How does a protein get a grip on a surface where charge and grease lie side by side? Our target, a helix-turn-helix protein from Paraburkholderia megapolitana, offers a patch of helices and loops that mixes glutamates and arginines with nonpolar side chains. Covering nonpolar groups is usually rewarded, but a charge stripped of its water needs a new partner.

Here is the target: MSYQELISKALKGRSVNSVAKILGIPQPSLDRYVKGTQIPNYDVAFRMAEEAGVPPGEAFKMLADEAKRRKEEGQKPSFSRCSK

And here is the starting binder, a nanobody: DVQLVESGGGLVQAGGSLRVSCAASGRSISDYNTGWFRQAPGKEREFVAAIGWLTLRTYYADSVKGRFTISRDSAKNTVYLQMNSLKPEDTAVYYCAAYERGPSSILTIEGYYTYWGQGTQVTVSS

In silico complex, binder last:
């Protein structure tokens, strides 16, 4: 199961606003997790796994794999310097 | 299948405390969202408290917040409801209920709970 599948199962087609309330996190945070610009911390990830019915071992593996993949991508510059 | 048995109910004076227990057998309680519901005579059964299967996040009805605490001891396969500052209005049969791994968004809705105990009577005298 991929990170994207975890997110999809936690959302179940509901709005980001409504699921953010269910998870007890700010809507902008969940929006970043859905868009994939940020990985949730372990606490939020477990709330997502619970909502999705995903075993904790699978959730941990998915997050670890996704974090490793993004660390390799993040070694490329993602921001330009705007001013000095 | 999981079997649930409540215990610890009884008579207590207003302002007092009581702890009820829900012992699970057949399956590990750690695979279930677990909740407490109560039914007073002549009233519909209502949500009291629940605990999430994975995160152990707790959820409470407004009427019991700050007075009741739900907890789980997976080693004993048991869920507890600690009831403090009891009021006569808390008099009811308390039911333990559970449903398998799944959304926390339905924890307050009795119709989604698939396993139920027989209930334990809690009576709060004035």
């Amino acid at each position: 199961m991929s990170y994207q599948e975890l997110i999809s199962k936690a959302l179940k087609g509901r709005s980001v606003n409504s699921v953010a309330k269910i998870l007890g996190i700010p809507q902008p945070s969940l929006d970043r997790y859905v868009k994939g610009t940020q990985i949730p911390n372990y606490d939020v990830a477990f709330r997502m796994a619970e909502e999705a019915g995903v075993p904790p071992g699978e959730a941990f593996k998915m997050l670890a794999d996704e974090a490793k993949r993004r660390k390799e991508e993040g070694q490329k510059p993602s921001f330009s310097r705007c001013s000095k | 299948d999981v079997q649930l048995v409540e215990s610890g109910g009884g008579l207590v004076q207003a302002g007092g405390s009581l702890r009820v227990s829900c012992a699970a057998s057949g399956r590990s309680i750690s695979d279930y969202n677990t909740g407490w519901f109560r039914q007073a005579p002549g009233k519909e059964r209502e949500f009291v408290a629940a605990i999430g299967w994975l995160t152990l996040r707790t959820y409470y009805a407004d009427s019991v917040k700050g007075r009741f605490t739900i907890s789980r001891d997976s080693a004993k396969n048991t869920v507890y409801l600690q009831m403090n500052s009891l009021k006569p209005e808390d008099t009811a049969v308390y039911y333990c209920a559970a449903y398998e791994r799944g959304p926390s968004s339905i924890l307050t809705i009795e119709g989604y709970y698939t396993y139920w105990g027989q209930g334990t009577q809690v009576t709060v005298s004035s």

Residues are numbered sequentially along each chain, without an antibody numbering scheme. Every structure and every effect on binding comes from computation, and none has been measured. Each mutant is built on the current lead and compared with it. At first, that is the starting nanobody, which the modelling cannot place reliably on the target.

We begin in the binder's CDR3 with S104H, and predicted affinity is lower. A small hydroxyl gives way to an imidazole ring, but neither version has a dependable pose, so no contact can explain the drop.

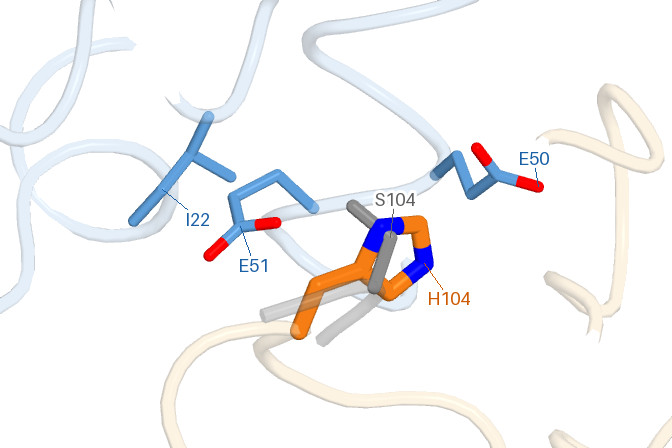
S104H near the target's Ile22, Glu50 and Glu51, with the old side chain in gray, the new one in orange and target residues in blue. The close-ups each come from a single predicted structure, whose polar contacts are dashed; the discussion ignores those that don't recur across predictions.

S28T, in CDR1, leaves predicted affinity essentially unchanged. Threonine keeps the hydroxyl and adds a methyl group, and the placement stays uncertain. We keep the starting sequence.

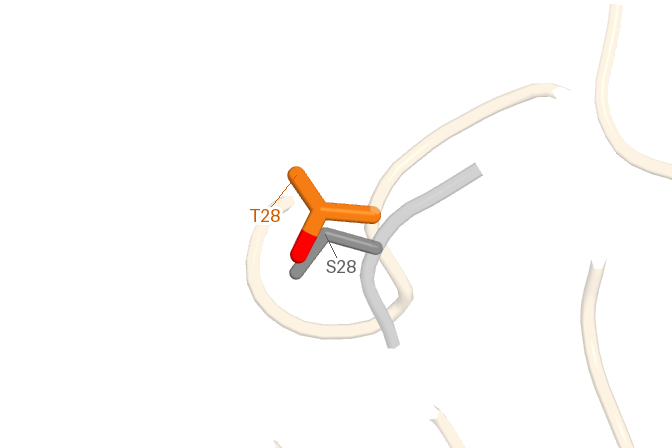
S28T, with no target residue close enough to draw.

The pair L54F/G102D gives lower predicted affinity. It puts an aromatic ring in CDR2 and a negative charge in CDR3. With the pose still unresolved, we cannot say which matters, or why.

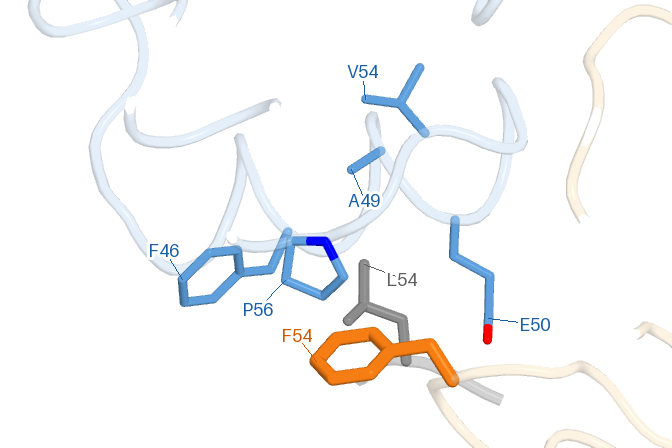
L54F beside the target's Phe46, Ala49, Glu50 and Pro56.

With S104Y, predicted affinity is higher, and a credible complex emerges. The binder's Tyr104 lies against the target's Glu50, while its backbone hydrogen-bonds to Glu51. A broad, neutral ring may cover the glutamate's carbon stem better than serine or the smaller histidine ring can. This mutant becomes the current lead.

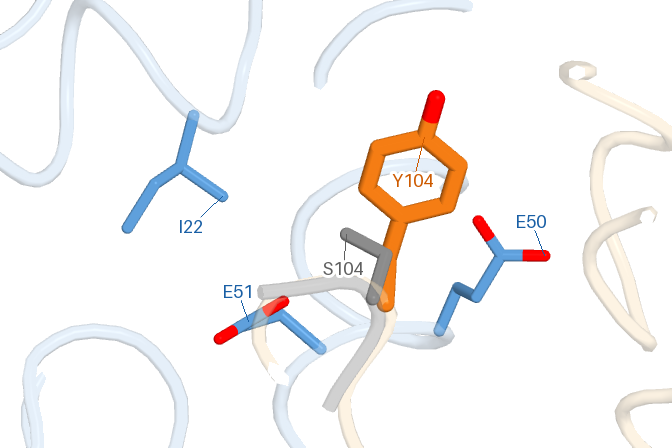
S104Y with the target's Ile22, Glu50 and Glu51.

Two residues along, I106A makes predicted affinity much higher. Neither isoleucine nor alanine keeps up any contact with the target, so the interface offers no direct explanation. Perhaps a smaller side chain lets CDR3 settle into a more suitable shape. The current lead now carries S104Y/I106A.

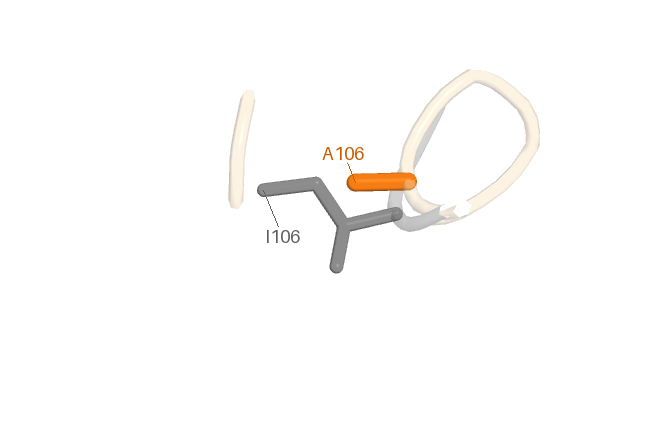
I106A, with no target residue within drawing range.

Next is Y104K, for which predicted affinity is far lower. Tyrosine provided packing on the target's Glu50 and a backbone bond to Glu51; with lysine, the nanobody has no reliable placement. A positive charge beside two glutamates sounds attractive, but a flexible chain apparently cannot replace the ring's broad surface.

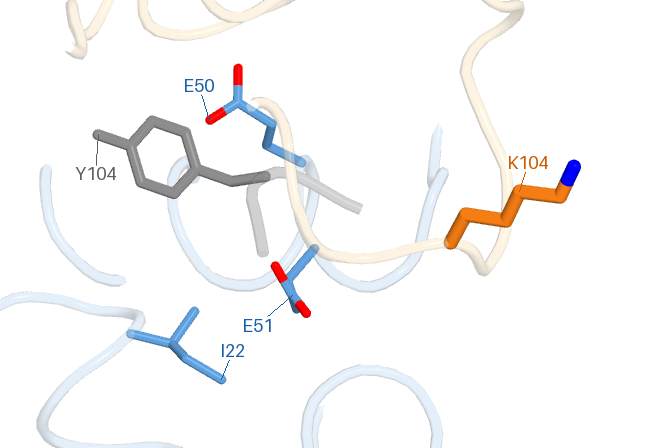
Y104K laid onto the earlier design's pose, near the target's Ile22, Glu50 and Glu51.

Predicted affinity is also much lower for L54F/G102L. In the current lead, the binder's Leu54 nestles among the target's Phe46, Ala49, Glu50 and Pro56, with a backbone bond to Glu50, while Gly102 only grazes Glu50. Enlarging both leaves the pose undefined, and either substitution could be responsible.

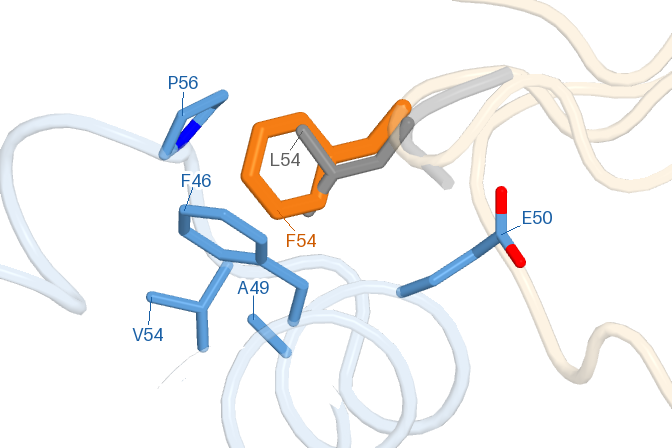
L54F among the target's Phe46, Ala49, Glu50, Val54 and Pro56.

What about G102S alone? Predicted affinity is far lower, and the pose is again uncertain. Glycine's faint contact with the target's Glu50 hardly accounts for that. Since glycine reaches backbone angles that other residues find costly, it may be serving the shape of CDR3.

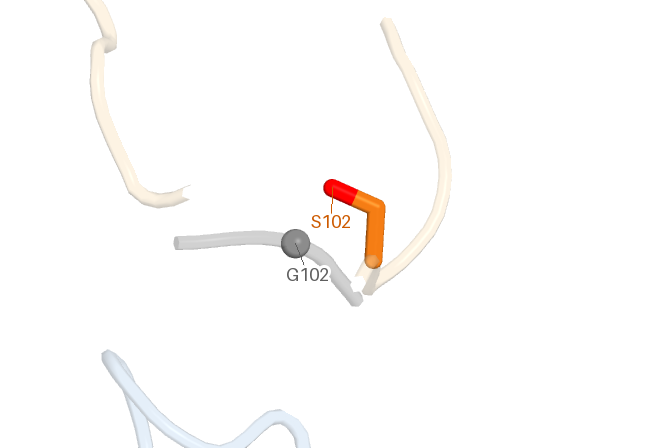
G102S laid onto the earlier design's pose, with no target residue near enough to show.

L54V/P103S comes out with lower predicted affinity. The shorter valine still meets the target's Phe46, Glu50 and Pro56, but no longer reaches Ala49. Serine trades proline's packing on Glu51 for a hydrogen bond. Meanwhile the binder's Tyr104 loses its packing on Glu50, and Ser105 loses a hydrogen bond to Arg14 and its backbone bond to Glu51. One new bond seems poor compensation, though we cannot separate the two substitutions.

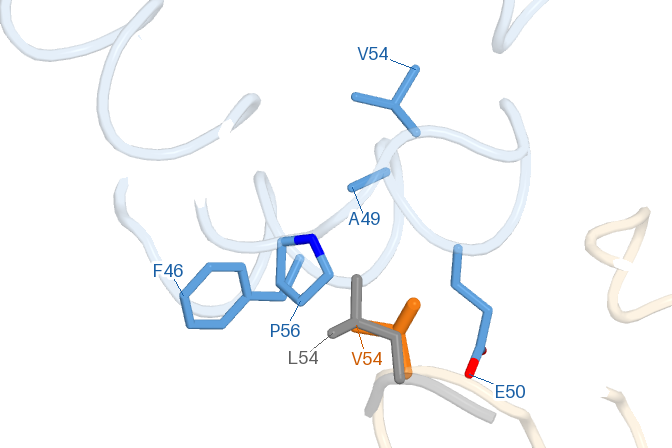
L54V against the target's Phe46, Ala49, Glu50 and Pro56.

For L54Y, predicted affinity is much lower. Tyrosine retains contact with the target's Phe46 and Pro56, along with the backbone bond to Glu50, but gives up packing on Ala49 and Glu50. The binder's Trp53 loses its bond to the Glu50 backbone and its contact with Gly53, and Tyr104 comes off Glu50. The ring is probably too bulky to sit here without displacing its neighbours.

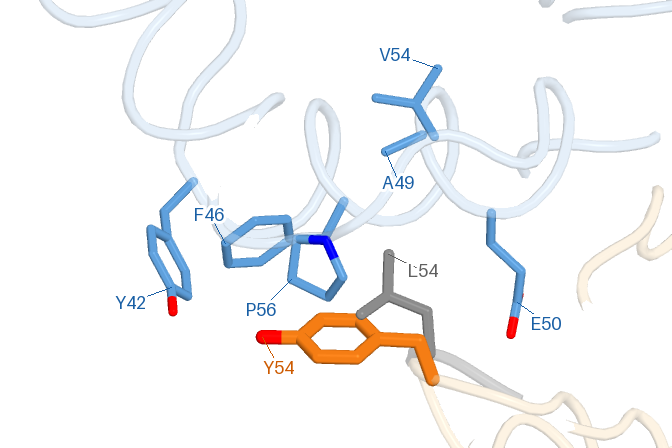
L54Y with the target's Tyr42, Phe46, Ala49, Glu50 and Pro56.

Back in CDR3, P103H yields far lower predicted affinity. Proline rested on the target's Glu51, whereas the histidine mutant finds no convincing pose. Proline also restricts the backbone, so the substitution may cost both a snug contact and a preformed turn.

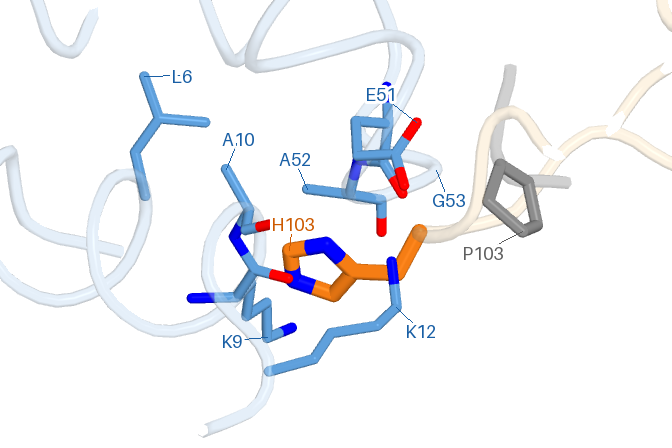
P103H laid onto the earlier design's pose, near the target's Lys9, Lys12 and Glu51.

With L54I/G102K, predicted affinity is lower. Isoleucine reproduces leucine's contacts, while lysine makes no lasting contact where glycine brushed the target's Glu50. The binder's Trp53 picks up packing on Pro55, and Pro103 on Lys12, but Trp53 loses its bond to the Glu50 backbone. Suspicion falls on replacing the glycine, although this pair cannot prove it.

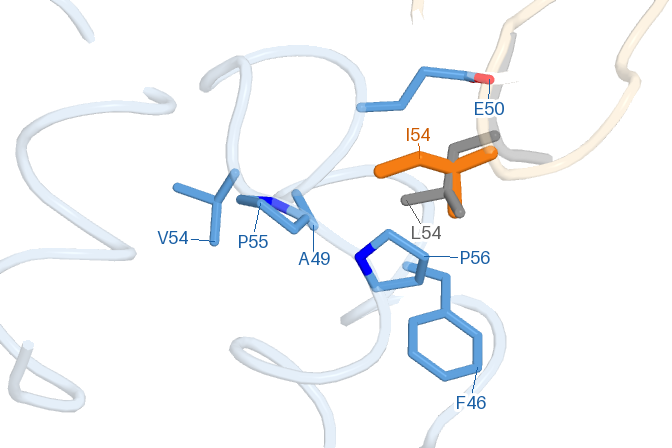
L54I beside the target's Phe46, Ala49, Glu50, Pro55 and Pro56.

Now take L54I/L56K: predicted affinity is higher. Ile54 again preserves the packing on the target's Phe46, Ala49, Glu50 and Pro56, and the binder's Lys56, like the leucine before it, only skims Glu50. Isoleucine might fit more neatly, or lysine might suit an exposed position near an acid, but the contacts do not decide the matter. Both substitutions join the current lead.

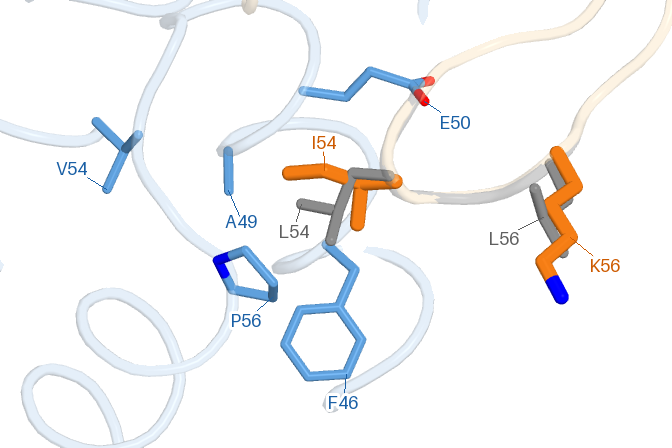
L54I/L56K, with the target's Phe46, Ala49, Glu50, Val54 and Pro56.

P103Y/S105Y has far lower predicted affinity. In the current lead, Pro103 leans on the target's Glu51, while Ser105 hydrogen-bonds to Arg14 and Glu51, touches Ile22, and bonds to Glu51 through its backbone too. With two tyrosines, no trustworthy pose remains. Crowding is plausible, from either ring or both.

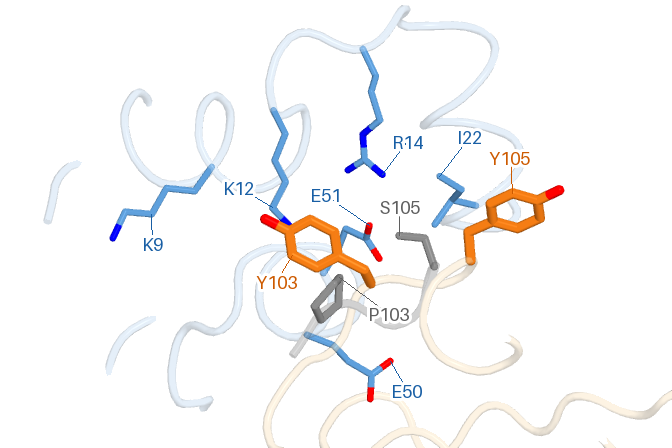
P103Y/S105Y laid onto the earlier design's pose, near the target's Lys12, Arg14, Ile22 and Glu51.

Returning to CDR2, we find predicted affinity much lower for I54D, which has no settled pose. Aspartate would put a carboxylate where isoleucine covered the target's Phe46, Ala49 and Pro56, right beside Glu50. Lost nonpolar packing, the cost of shedding water and repulsion between acids could all contribute.

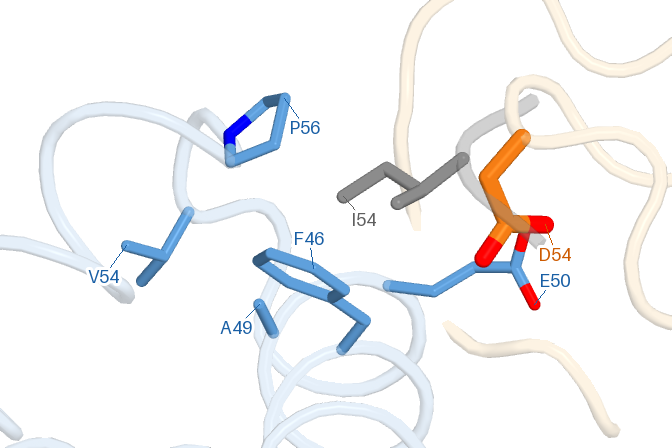
I54D laid onto the earlier design's pose, among the target's Phe46, Ala49, Glu50 and Pro56.

G52N/I54Y gives far lower predicted affinity. The binder's Gly52 was just within reach of the target's Glu50, and Ile54 sat in the nonpolar patch; the mutant cannot be placed with confidence. Tyrosine at 54 was already unfavourable alone, so we learn little about the asparagine.

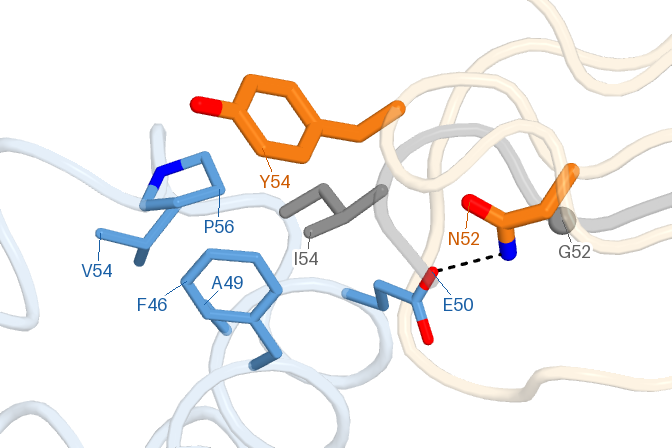
G52N/I54Y, with the target's Phe46, Ala49, Glu50 and Pro56.

Next door, T55I makes predicted affinity much lower. Both side chains pack on the target's Phe46 and Arg47, and the backbone bond to Glu50 survives. But threonine's side-chain hydrogen bond and packing with Glu50 disappear, and the binder's Arg57 stops packing on Arg47. This suggests that a covered carboxylate needs the hydroxyl more than it needs extra hydrocarbon.

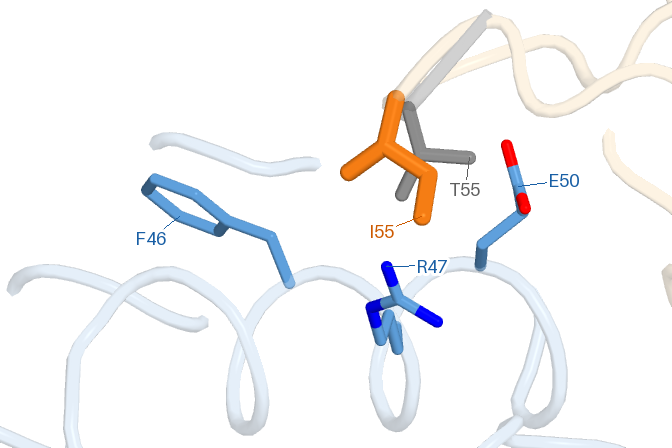
T55I with the target's Phe46, Arg47 and Glu50.

For R57F, predicted affinity is far lower. The binder's Arg57 formed a salt bridge with the target's Glu50, hydrogen-bonded to the backbone of Ile22 and lay against Arg47, despite their like charges. Phenylalanine can supply neither polar bond, and the pose becomes unreliable. Those bonds presumably outweigh any repulsion between the arginines.

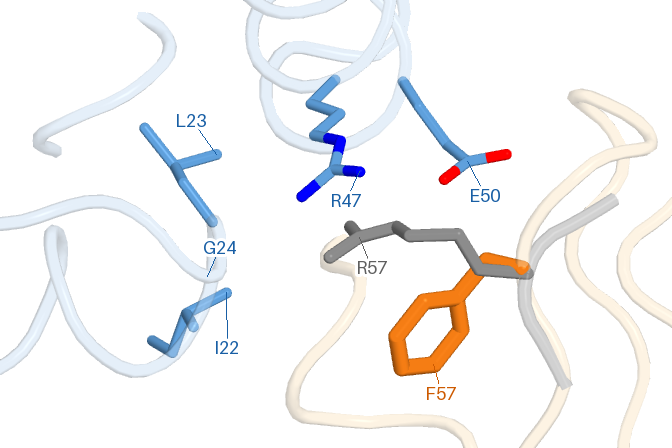
R57F laid onto the earlier design's pose, near the target's Ile22, Leu23, Arg47 and Glu50.

With S105T, predicted affinity is much lower. Threonine keeps serine's bonds to the target's Arg14 and Glu51 and its contact with Ile22, and adds packing on Glu51. The binder's Pro103 gains contact with Lys12, while Trp53 loses contact with Pro56. The extra methyl may nudge the whole interface, but these small shifts do not readily explain so large a penalty.

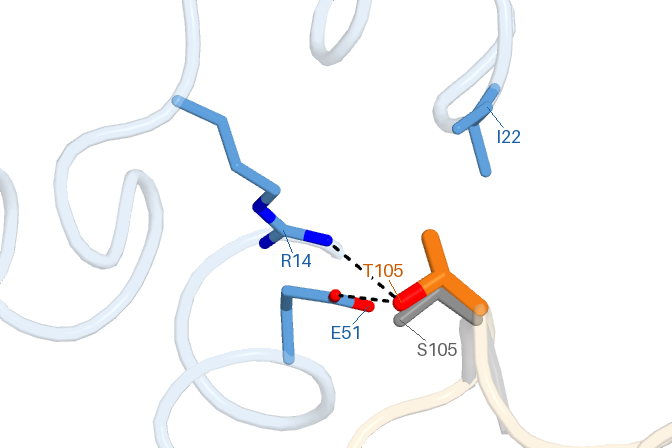
S105T with the target's Arg14, Ile22 and Glu51.

The best design overall is therefore L54I/L56K/S104Y/I106A. Its predicted affinity is far higher than that of the starting nanobody, and its interface is modelled with confidence.

Its sequence is: DVQLVESGGGLVQAGGSLRVSCAASGRSISDYNTGWFRQAPGKEREFVAAIGWITKRTYYADSVKGRFTISRDSAKNTVYLQMNSLKPEDTAVYYCAAYERGPYSALTIEGYYTYWGQGTQVTVSS

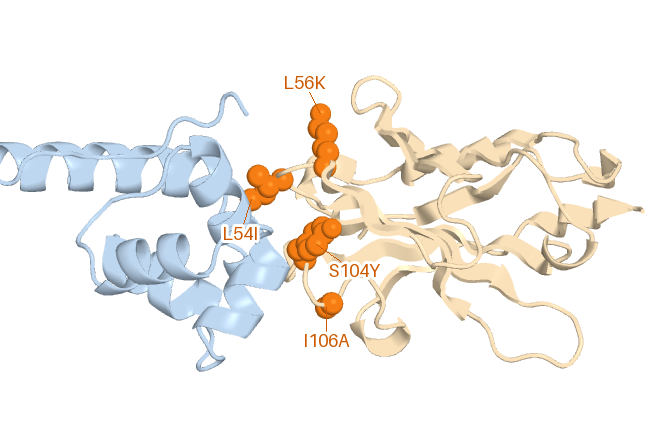
The final complex, with the target in pale blue, the binder in pale orange and side chains that differ from the start as orange spheres.

So what does this target want? The predictions favor a binder that surrounds its Glu50 and Glu51 with polar partners while covering the adjacent nonpolar patch. In CDR2, Trp53 bonds to Glu50 and spreads over the target's loop from Gly53 to Pro56. Position 54 does best with a medium-sized aliphatic side chain, leucine or isoleucine, against Phe46, Ala49 and Pro56. Position 55 calls for threonine's hydroxyl and position 57 for arginine's charge and hydrogen bonding, both directed at Glu50.

In CDR3, the predictions favor proline at 103 against Glu51, tyrosine at 104 against Glu50, and a compact serine at 105 bridging Arg14 and Glu51. Positions with little or no contact count as well: glycine is preferred at 102 and alanine at 106, while lysine at 56 is supported only together with Ile54.

The same predictions argue against an aromatic ring or an acid at 54, hydrophobic replacements at 55 and 57, lysine at 104, and added bulk at 102, 103 or 105. At this site, even a substitution that adds contacts can lower predicted affinity.